# Designing a minibinder against a cupin domain

The target was a cupin type-2 domain-containing protein.

Target sequence: MIRHGKASDVKIEKVEMEGAKDAYIQWLIAEEHGAPNFAMRRFTVKPEGFTPYHKHPYEHEIYVLDGEGVVRIEGKDYRIEKDSFVLIPPNLMHQLVNTGDKDLIFLCLIPLKK

Starting binder sequence: GYEGYSVEELEEARDEMKKQYVRMGKYVKKLVEEGKVKESVRKKFNELAIENIFDGGGGPSQLKIAEESLKEFKAYLREQIKNN

A model of the two together, with the target as the first chain:
Amino acid sequence: MIRHGKASDVKIEKVEMEGAKDAYIQWLIAEEHGAPNFAMRRFTVKPEGFTPYHKHPYEHEIYVLDGEGVVRIEGKDYRIEKDSFVLIPPNLMHQLVNTGDKDLIFLCLIPLKK
Amino acid sequence: GYEGYSVEELEEARDEMKKQYVRMGKYVKKLVEEGKVKESVRKKFNELAIENIFDGGGGPSQLKIAEESLKEFKAYLREQIKNN
């Protein structure tokens, strides 16, 4: 089935995980839409917000759409801004932090669990 | 399972699964505060919630994994309470 649309029409979920602050997610394309291998998620992190600091046995592929901040990986901060891209390898502690004055918006692709 | 669920049914199932994980998280946090289980039990649950809810989404196989993982965690938690 074809899945296409605009992010403005996709349900926004607040990230309720411990250790997150003012982070929101939209599931643009995932298994429920017919994707067989990957999910594409759009995150919005408000100023001074962040995703949980965590690790898992799969990678993230990230593309920054707007805003600025850092990706923290194993205690080191790597600056990100519009058009930055990041591979976060499996099993590394990581967190995205909005250090700017406007929303940090990025795509995050992950493999679907099997 | 969740095979054959409509998009609306999957969305409802994901919302319910999120609520179950939130309730379990609050319960585990309370047990740690009361000294009935170790902090490592809370850390284990937080990892499951990230993998199954934060990163899991609402598709049929993803919901099945989240459901099965929660059942397994509940059994693990009962043993941790007994062994404390």

All structures and shifts in binding described here were predicted by computation, not observed in experiments.

## The binder's loop and its flanking helices

Round 1 put glutamate in place of Gly57 and phenylalanine in place of Gly59, both in the loop between the binder's second and third helices. Gly57 had grazed the target's Trp27 and Glu32, and the backbone of Gly59 had hydrogen-bonded to that glutamate. The result was a large predicted loss, and the starting design remained the running best. The variant could not be placed reliably on the target; perhaps the loop needed the small size or backbone freedom of at least one of these glycines.

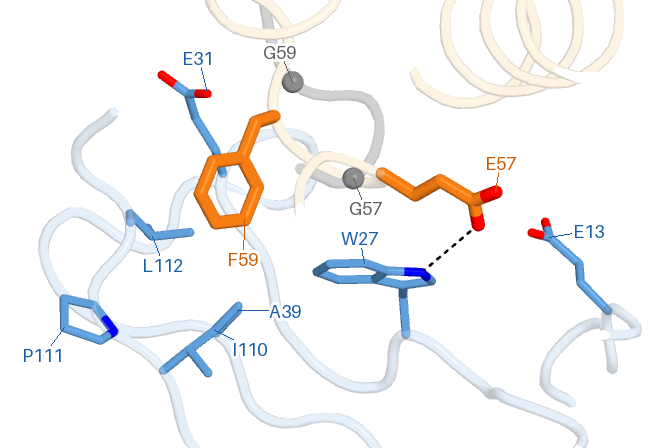
Glutamate in place of Gly57 and phenylalanine in place of Gly59, with old residues gray, new side chains orange, and target residues including Trp27, Glu31 and Ile110 blue. These views use one predicted model apiece and draw its polar contacts as dashes; the text goes by what most predictions agree on, which may be fewer bonds.

Round 2 placed proline at binder position 42 and isoleucine in place of Phe54, both in the second helix. Arg42 had formed a salt bridge with target Glu18, while Phe54 had nestled among the target's Val15, Met17, Phe43 and Pro52. The variant scored level with the running best and was set aside. The salt bridge and the contacts with target Phe43 and Pro52 disappeared, though the backbone at position 54 still bonded to target Arg41. New packing of binder Glu51 against target His56 may have compensated.

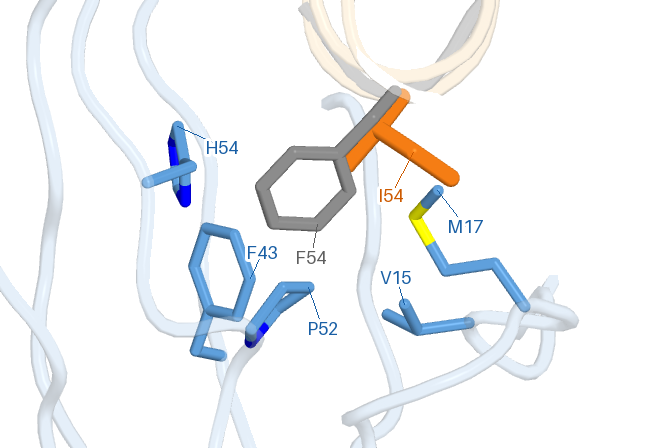
Isoleucine in place of Phe54, with target Val15, Met17, Phe43 and Pro52.

Round 3 tried glutamate in place of loop residue Asp55 and leucine in place of Ile65 in the third helix. Asp55 had paired with target Arg41, hydrogen-bonded to target Tyr58 and touched target Ile110; Ile65 had rested on target Lys113. Predicted affinity hardly moved, and neither change was kept. The longer acid preserved the salt bridge and hydrogen bond and also reached target His54, while leucine took over the isoleucine's contact, suggesting that similar chemistry sufficed.

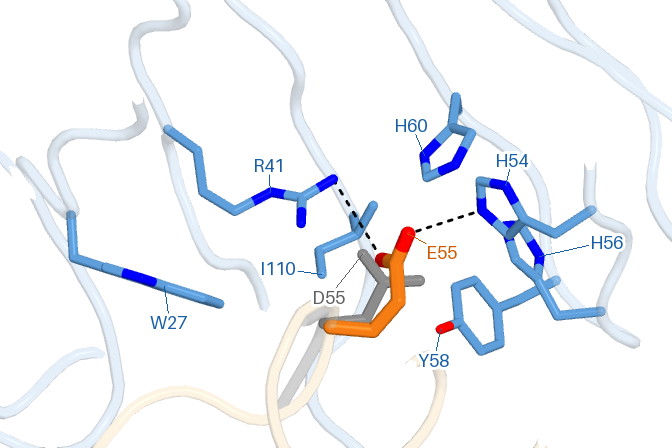
Glutamate in place of Asp55, with target Arg41, His54 and Tyr58.

Round 4 brought threonine in place of Ser61 and asparagine in place of Gln62, early in the third helix. Both old residues had hydrogen-bonded to target Glu31, and Gln62 had also engaged the target's Leu112 and Lys113. The pair was expected to enhance affinity, giving a new running best. Thr61 retained the bonds to target Glu31, and Asn62 bonded to and lay against target Lys113. Farther away, binder Lys18 bonded to the backbone of target Lys14 and joined binder Val22 against target Glu16, so the binder may have settled better as a whole.

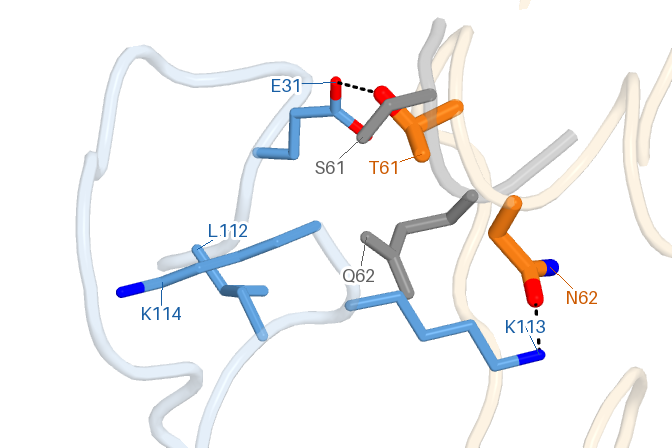
Threonine in place of Ser61 and asparagine in place of Gln62, with target Glu31, Leu112 and Lys113.

## The target's stretch from Val15 to Glu18

Round 5 put glutamate in place of Lys29 in the first helix and tyrosine in place of Asn46 in the second. In the running best, both had only brushed target Glu18. With no appreciable predicted gain or loss, the variant was dropped. The tyrosine lay against target Met17 and Glu18 and bonded to the latter's backbone, but binder Val22 left target Glu16, possibly cancelling any benefit.

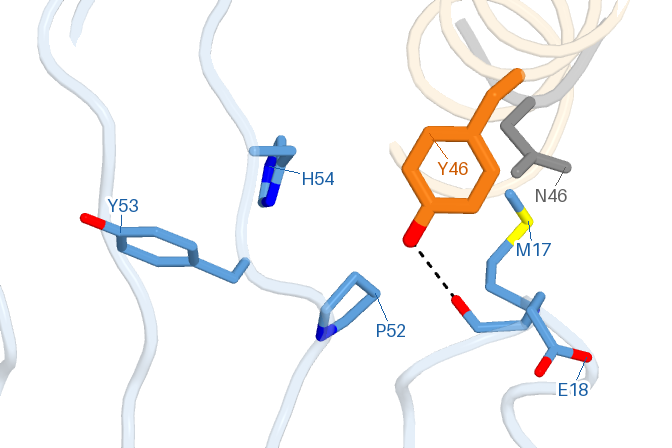
Tyrosine in place of Asn46, with target Met17, Glu18 and Pro52.

Round 6 combined glutamate in place of Arg42, the partner of target Glu18, with methionine in place of Phe54 on the target's hydrophobic patch. The design scored about even with the running best, which stood. Glu42 brought like charges together, but binder Lys29 took up a salt bridge to target Glu18, probably offsetting this. Methionine kept nonpolar contact with the target's Val15, Met17 and Pro52.

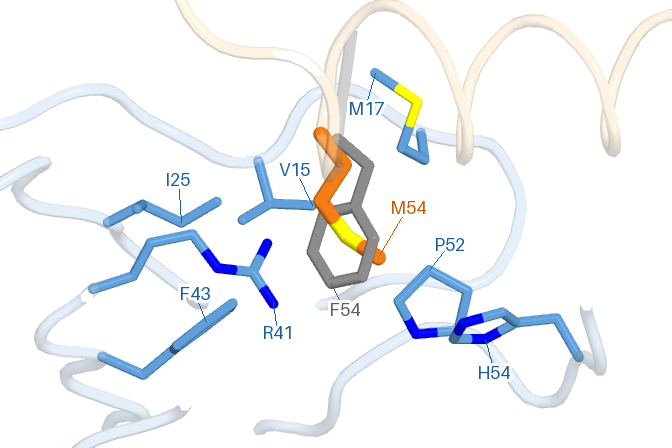
Methionine in place of Phe54, with target Val15, Met17, Phe43 and Pro52.

Round 7 introduced leucine in place of Val22, which had touched target Glu16, and tyrosine in place of Phe54 on that same patch. Affinity was expected to stay much the same, and both changes were left behind. Leucine kept the valine's contact. Tyrosine held on to target Val15 and Met17 and gave up its other packing for a hydrogen bond to the backbone of target Glu16, apparently an even trade.

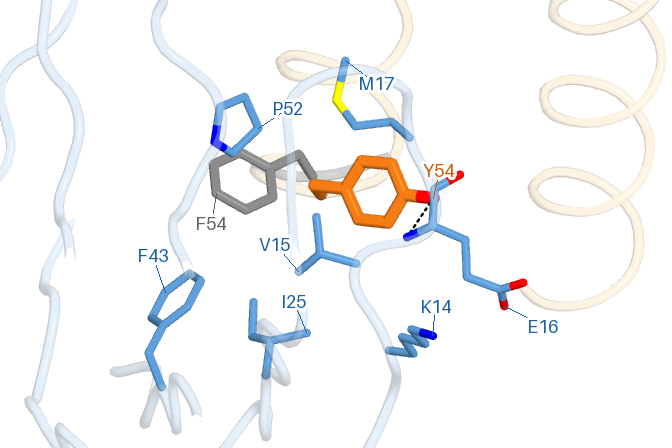
Tyrosine in place of Phe54, with target Val15, Glu16 and Met17.

## The loop beside the target's Glu32

Round 8 tried phenylalanine in place of Asn52, which had hydrogen-bonded from the second helix to target Lys113, and alanine in place of Gly58, whose backbone had bonded to target Glu32. The variant scored alongside the running best and was not retained. Alanine added packing against that glutamate, perhaps balanced by the loss of the Asn52 hydrogen bond and of binder Val22's contact.

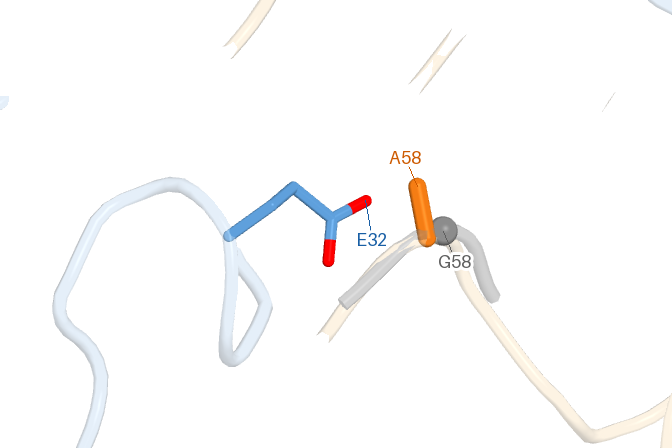
Alanine in place of Gly58, with target Glu32.

Round 9 again put alanine in place of Gly58, now with arginine in place of Tyr27, a first-helix residue with no lasting target contact. This design was expected to be a stronger binder and became the running best. Ala58 kept the backbone bond and rested against target Glu32, while Arg27 found no stable partner on the target. The added methyl group is a plausible cause, but it was never tested alone, and the arginine's charge could have favored this acidic surface from a distance.

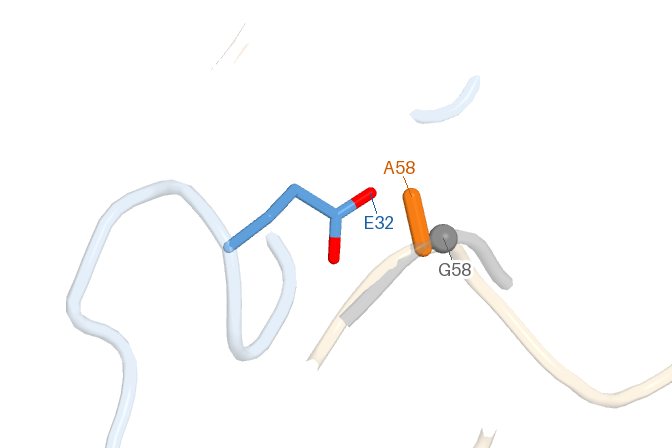
Alanine in place of Gly58, shown beside target Glu32.

Round 10 put leucine in place of Ala58, against target Glu32, and glutamate in place of Val7, which had skimmed the target's Glu32 and His33 from the first helix. It scored far below the running best. Leucine kept the alanine's contacts, but binder Leu10 left target Glu32, and binder Lys18 lost contacts with target Glu13 and Lys14. Extra bulk in the loop, or another acid near an acidic surface, may have displaced the first helix.

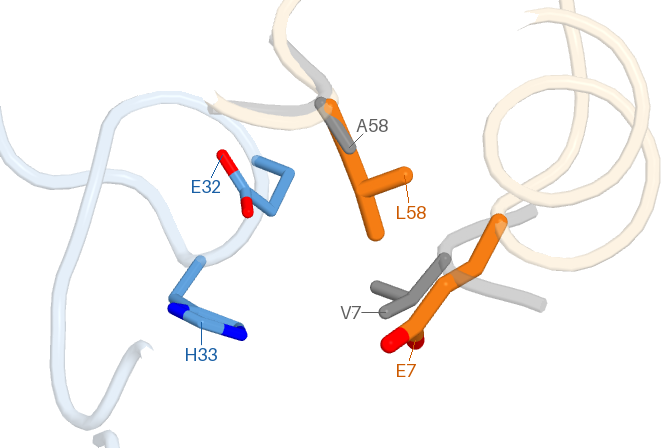
Leucine in place of Ala58 and glutamate in place of Val7, with target Glu32 and His33.

## The hydrophobic patch

Round 11 brought methionine in place of Ala49 and valine in place of Ile50, second-helix residues that had touched target Met17 and His54, respectively. Predicted affinity was essentially unchanged, so the running best stood. Both new side chains met target Met17, and valine also touched target His54 and His56, while binder Asn46 lost its bond to target Glu18. The patch seemed to accept varied nonpolar shapes.

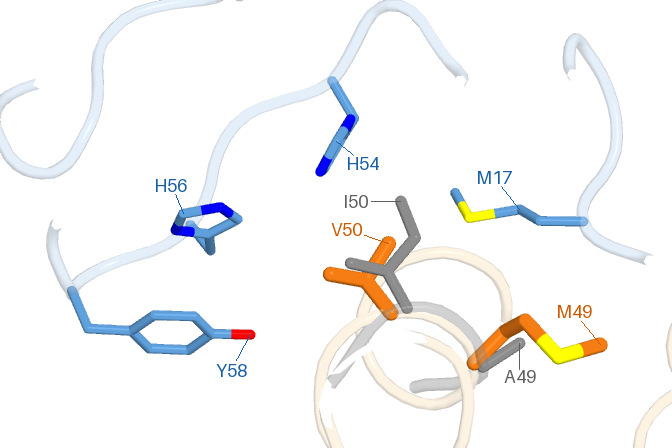
Methionine in place of Ala49 and valine in place of Ile50, with target Met17, His54 and His56.

Round 12 placed glutamine in place of Phe54, which had spanned the patch, and serine in place of Asn62, a partner of target Lys113. Together they were expected to reduce affinity and were discarded. Glutamine no longer touched the target's Met17, Phe43 or His54, serine scarcely reached the target, and binder Asn52 also lost its bond to target Lys113. Either a polar amide on a greasy surface or the missing hydrogen bonds could have been responsible.

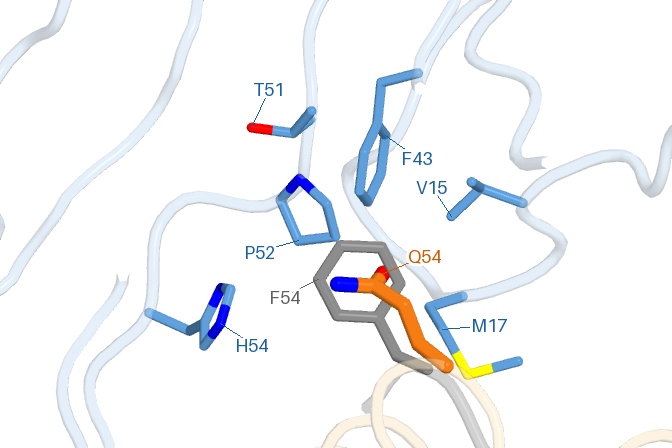
Glutamine in place of Phe54, with target Val15, Met17, Phe43 and Pro52.

## The charged and polar margins

Round 13 tried glutamate in place of Arg14, the first helix's salt-bridge partner for target Glu13, and histidine in place of Asn52, which had bonded to target Lys113. The variant was expected to be a much weaker binder. Histidine preserved the hydrogen bond, but binder Glu11 and Glu14 lay near target Glu32, binder Asp15 approached target Glu13, and binder Lys18 lost its salt bridge there. Repulsion among these acids was the likely cause.

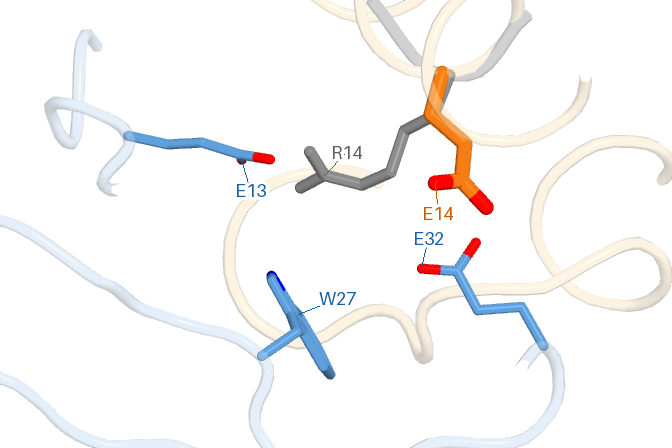
Glutamate in place of Arg14, with target Glu13, Trp27 and Glu32.

Round 14 put leucine in place of both Arg14 and Ala58, which had contacted target Glu13 and Glu32, respectively. A large predicted loss followed, leaving the running best as it was. Leu14 made no consistent contact, Leu58 lost the backbone bond, and binder Asp15 parted from target Lys11. Removing the positive charge and crowding the loop may both have contributed.

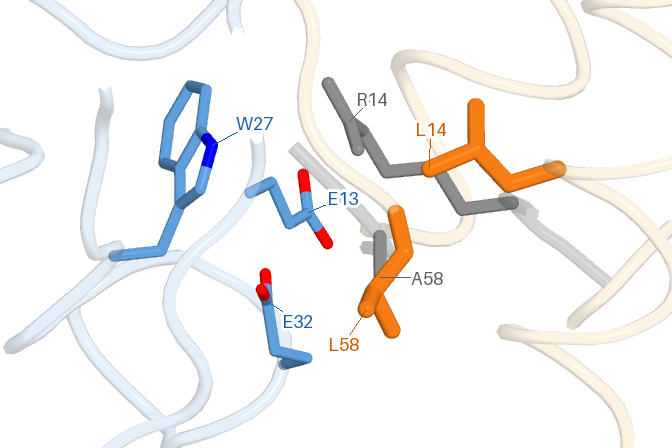
Leucine in place of both Arg14 and Ala58, with target Glu13, Trp27 and Glu32.

Round 15 restored serine in place of Thr61 and glutamine in place of Asn62, residues that had bonded to target Glu31 and Lys113, respectively. The design scored below the running best, in agreement with round 4. The original local contacts returned, while binder Lys18 lost packing against target Glu13 and Glu16 and its bond to target Lys14. This again suggested that the pair influenced how the first helix sat.

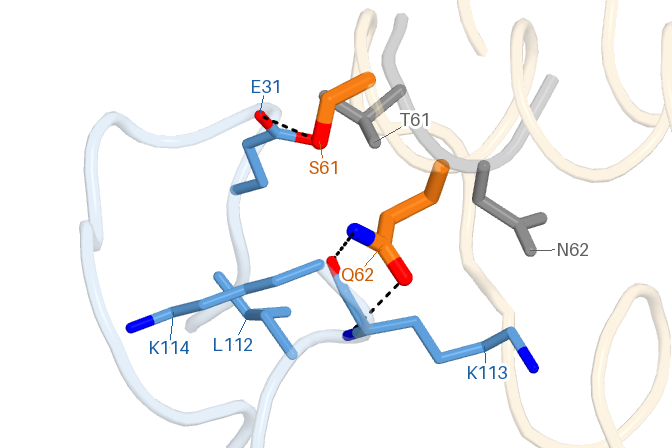
Serine in place of Thr61 and glutamine in place of Asn62, with target Glu31, Leu112 and Lys113.

## Around the target's Met17, Glu32 and Arg41

Round 16 introduced methionine in place of Gly25, which had made no regular contact from the first helix, and leucine in place of Ile50, which had touched target His54. A predicted gain made this the running best. Met25, Leu50 and binder Ile53 all closed around target Met17, Leu50 also touched target Pro52 and His54, and binder Lys18 gained a salt bridge to target Glu16. Fuller burial of the target's methionine probably helped, though the two changes were not separated.

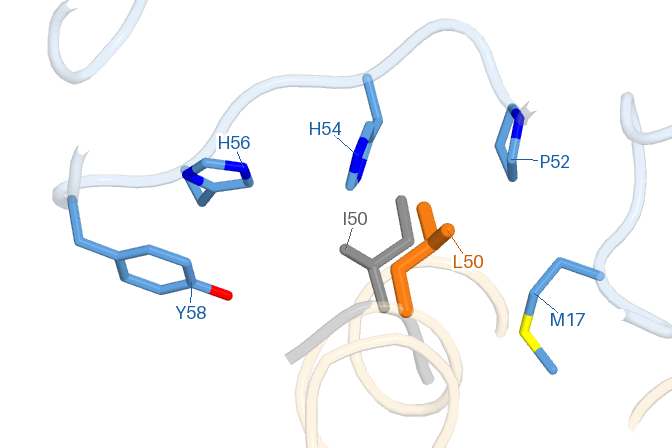
Leucine in place of Ile50, with target Met17, Pro52 and His54.

Round 17 paired isoleucine in place of Val7, at the fringe of target Glu32 and His33, with glutamate in place of Ala58, which had bonded to and rested on that same Glu32. The changes were expected to reduce affinity sharply and were not kept. Ile7 touched target Glu32, and Glu58 formed a salt bridge with target Lys11. However, Glu58 lost the backbone bond and set its charge beside target Glu32, which probably outweighed those additions.

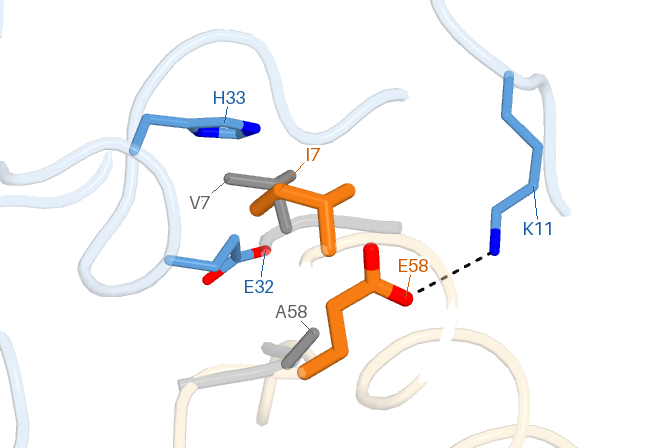
Glutamate in place of Ala58 and isoleucine in place of Val7, with target Lys11, Glu32 and His33.

Round 18 put leucine in place of Ala49, on target Met17, and valine in place of Asp55, the partner of target Arg41 and Tyr58. The variant was expected to be a weaker binder. Leucine kept the alanine's contact, although binder Ile53 left target Met17 and binder Lys18 lost its bridge to target Glu16. Valine merely rested against target Tyr58, and its inability to supply the salt bridge or hydrogen bond seemed the likeliest reason.

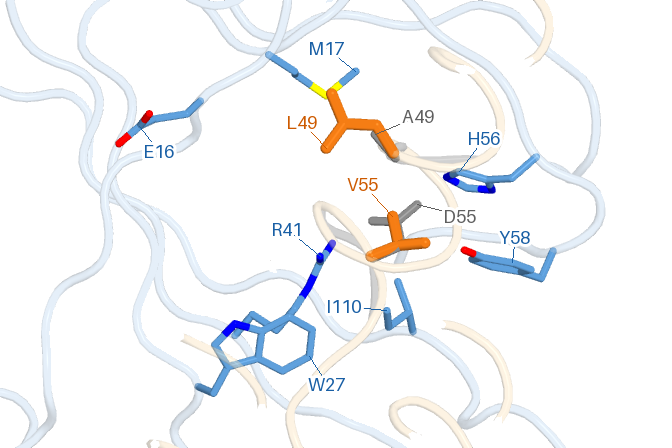
Valine in place of Asp55 and leucine in place of Ala49, with target Met17, Arg41 and Tyr58.

## The whole interface

The best design came from round 16 and scored far above the start. It carried Thr61 and Asn62 from round 4, Arg27 and Ala58 from round 9, and Met25 and Leu50 from round 16.

Final binder sequence: GYEGYSVEELEEARDEMKKQYVRMMKRVKKLVEEGKVKESVRKKFNELALENIFDGGAGPTNLKIAEESLKEFKAYLREQIKNN

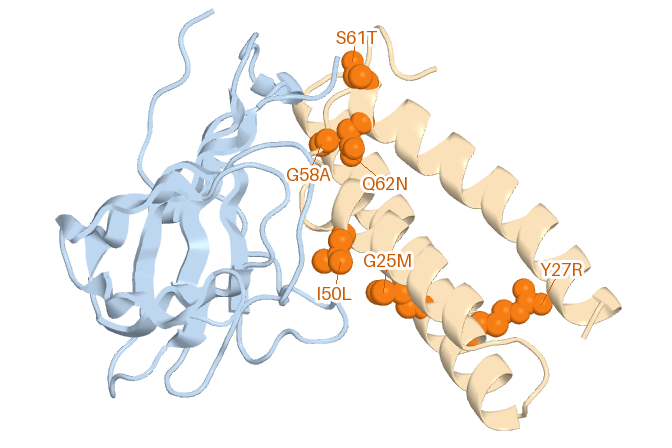
The final complex, with the target pale blue, the binder pale orange and the side chains that differ from the start as orange spheres.

The predictions favored a binder that covered the target's Met17 and neighboring patch with nonpolar side chains at positions 25, 49, 50, 53 and 54. Phenylalanine at 54 reached most widely, though designs with isoleucine, methionine or tyrosine there scored similarly. Around this center, they favored positive charges at binder positions 14 and 18 facing target Glu13 and Glu16, an acid at 55 for target Arg41 and Tyr58, and threonine with asparagine at 61 and 62 beside target Glu31 and Lys113. The salt bridge from binder Arg42 appeared dispensable.

The binder's loop fared best with small residues: glycine at 57 and 59 and alanine at 58. Although changes always came in pairs, the predictions argued against bulky or acidic replacements at those three positions, loss of the positive charge at 14, a polar amide at 54 and loss of the acid at 55.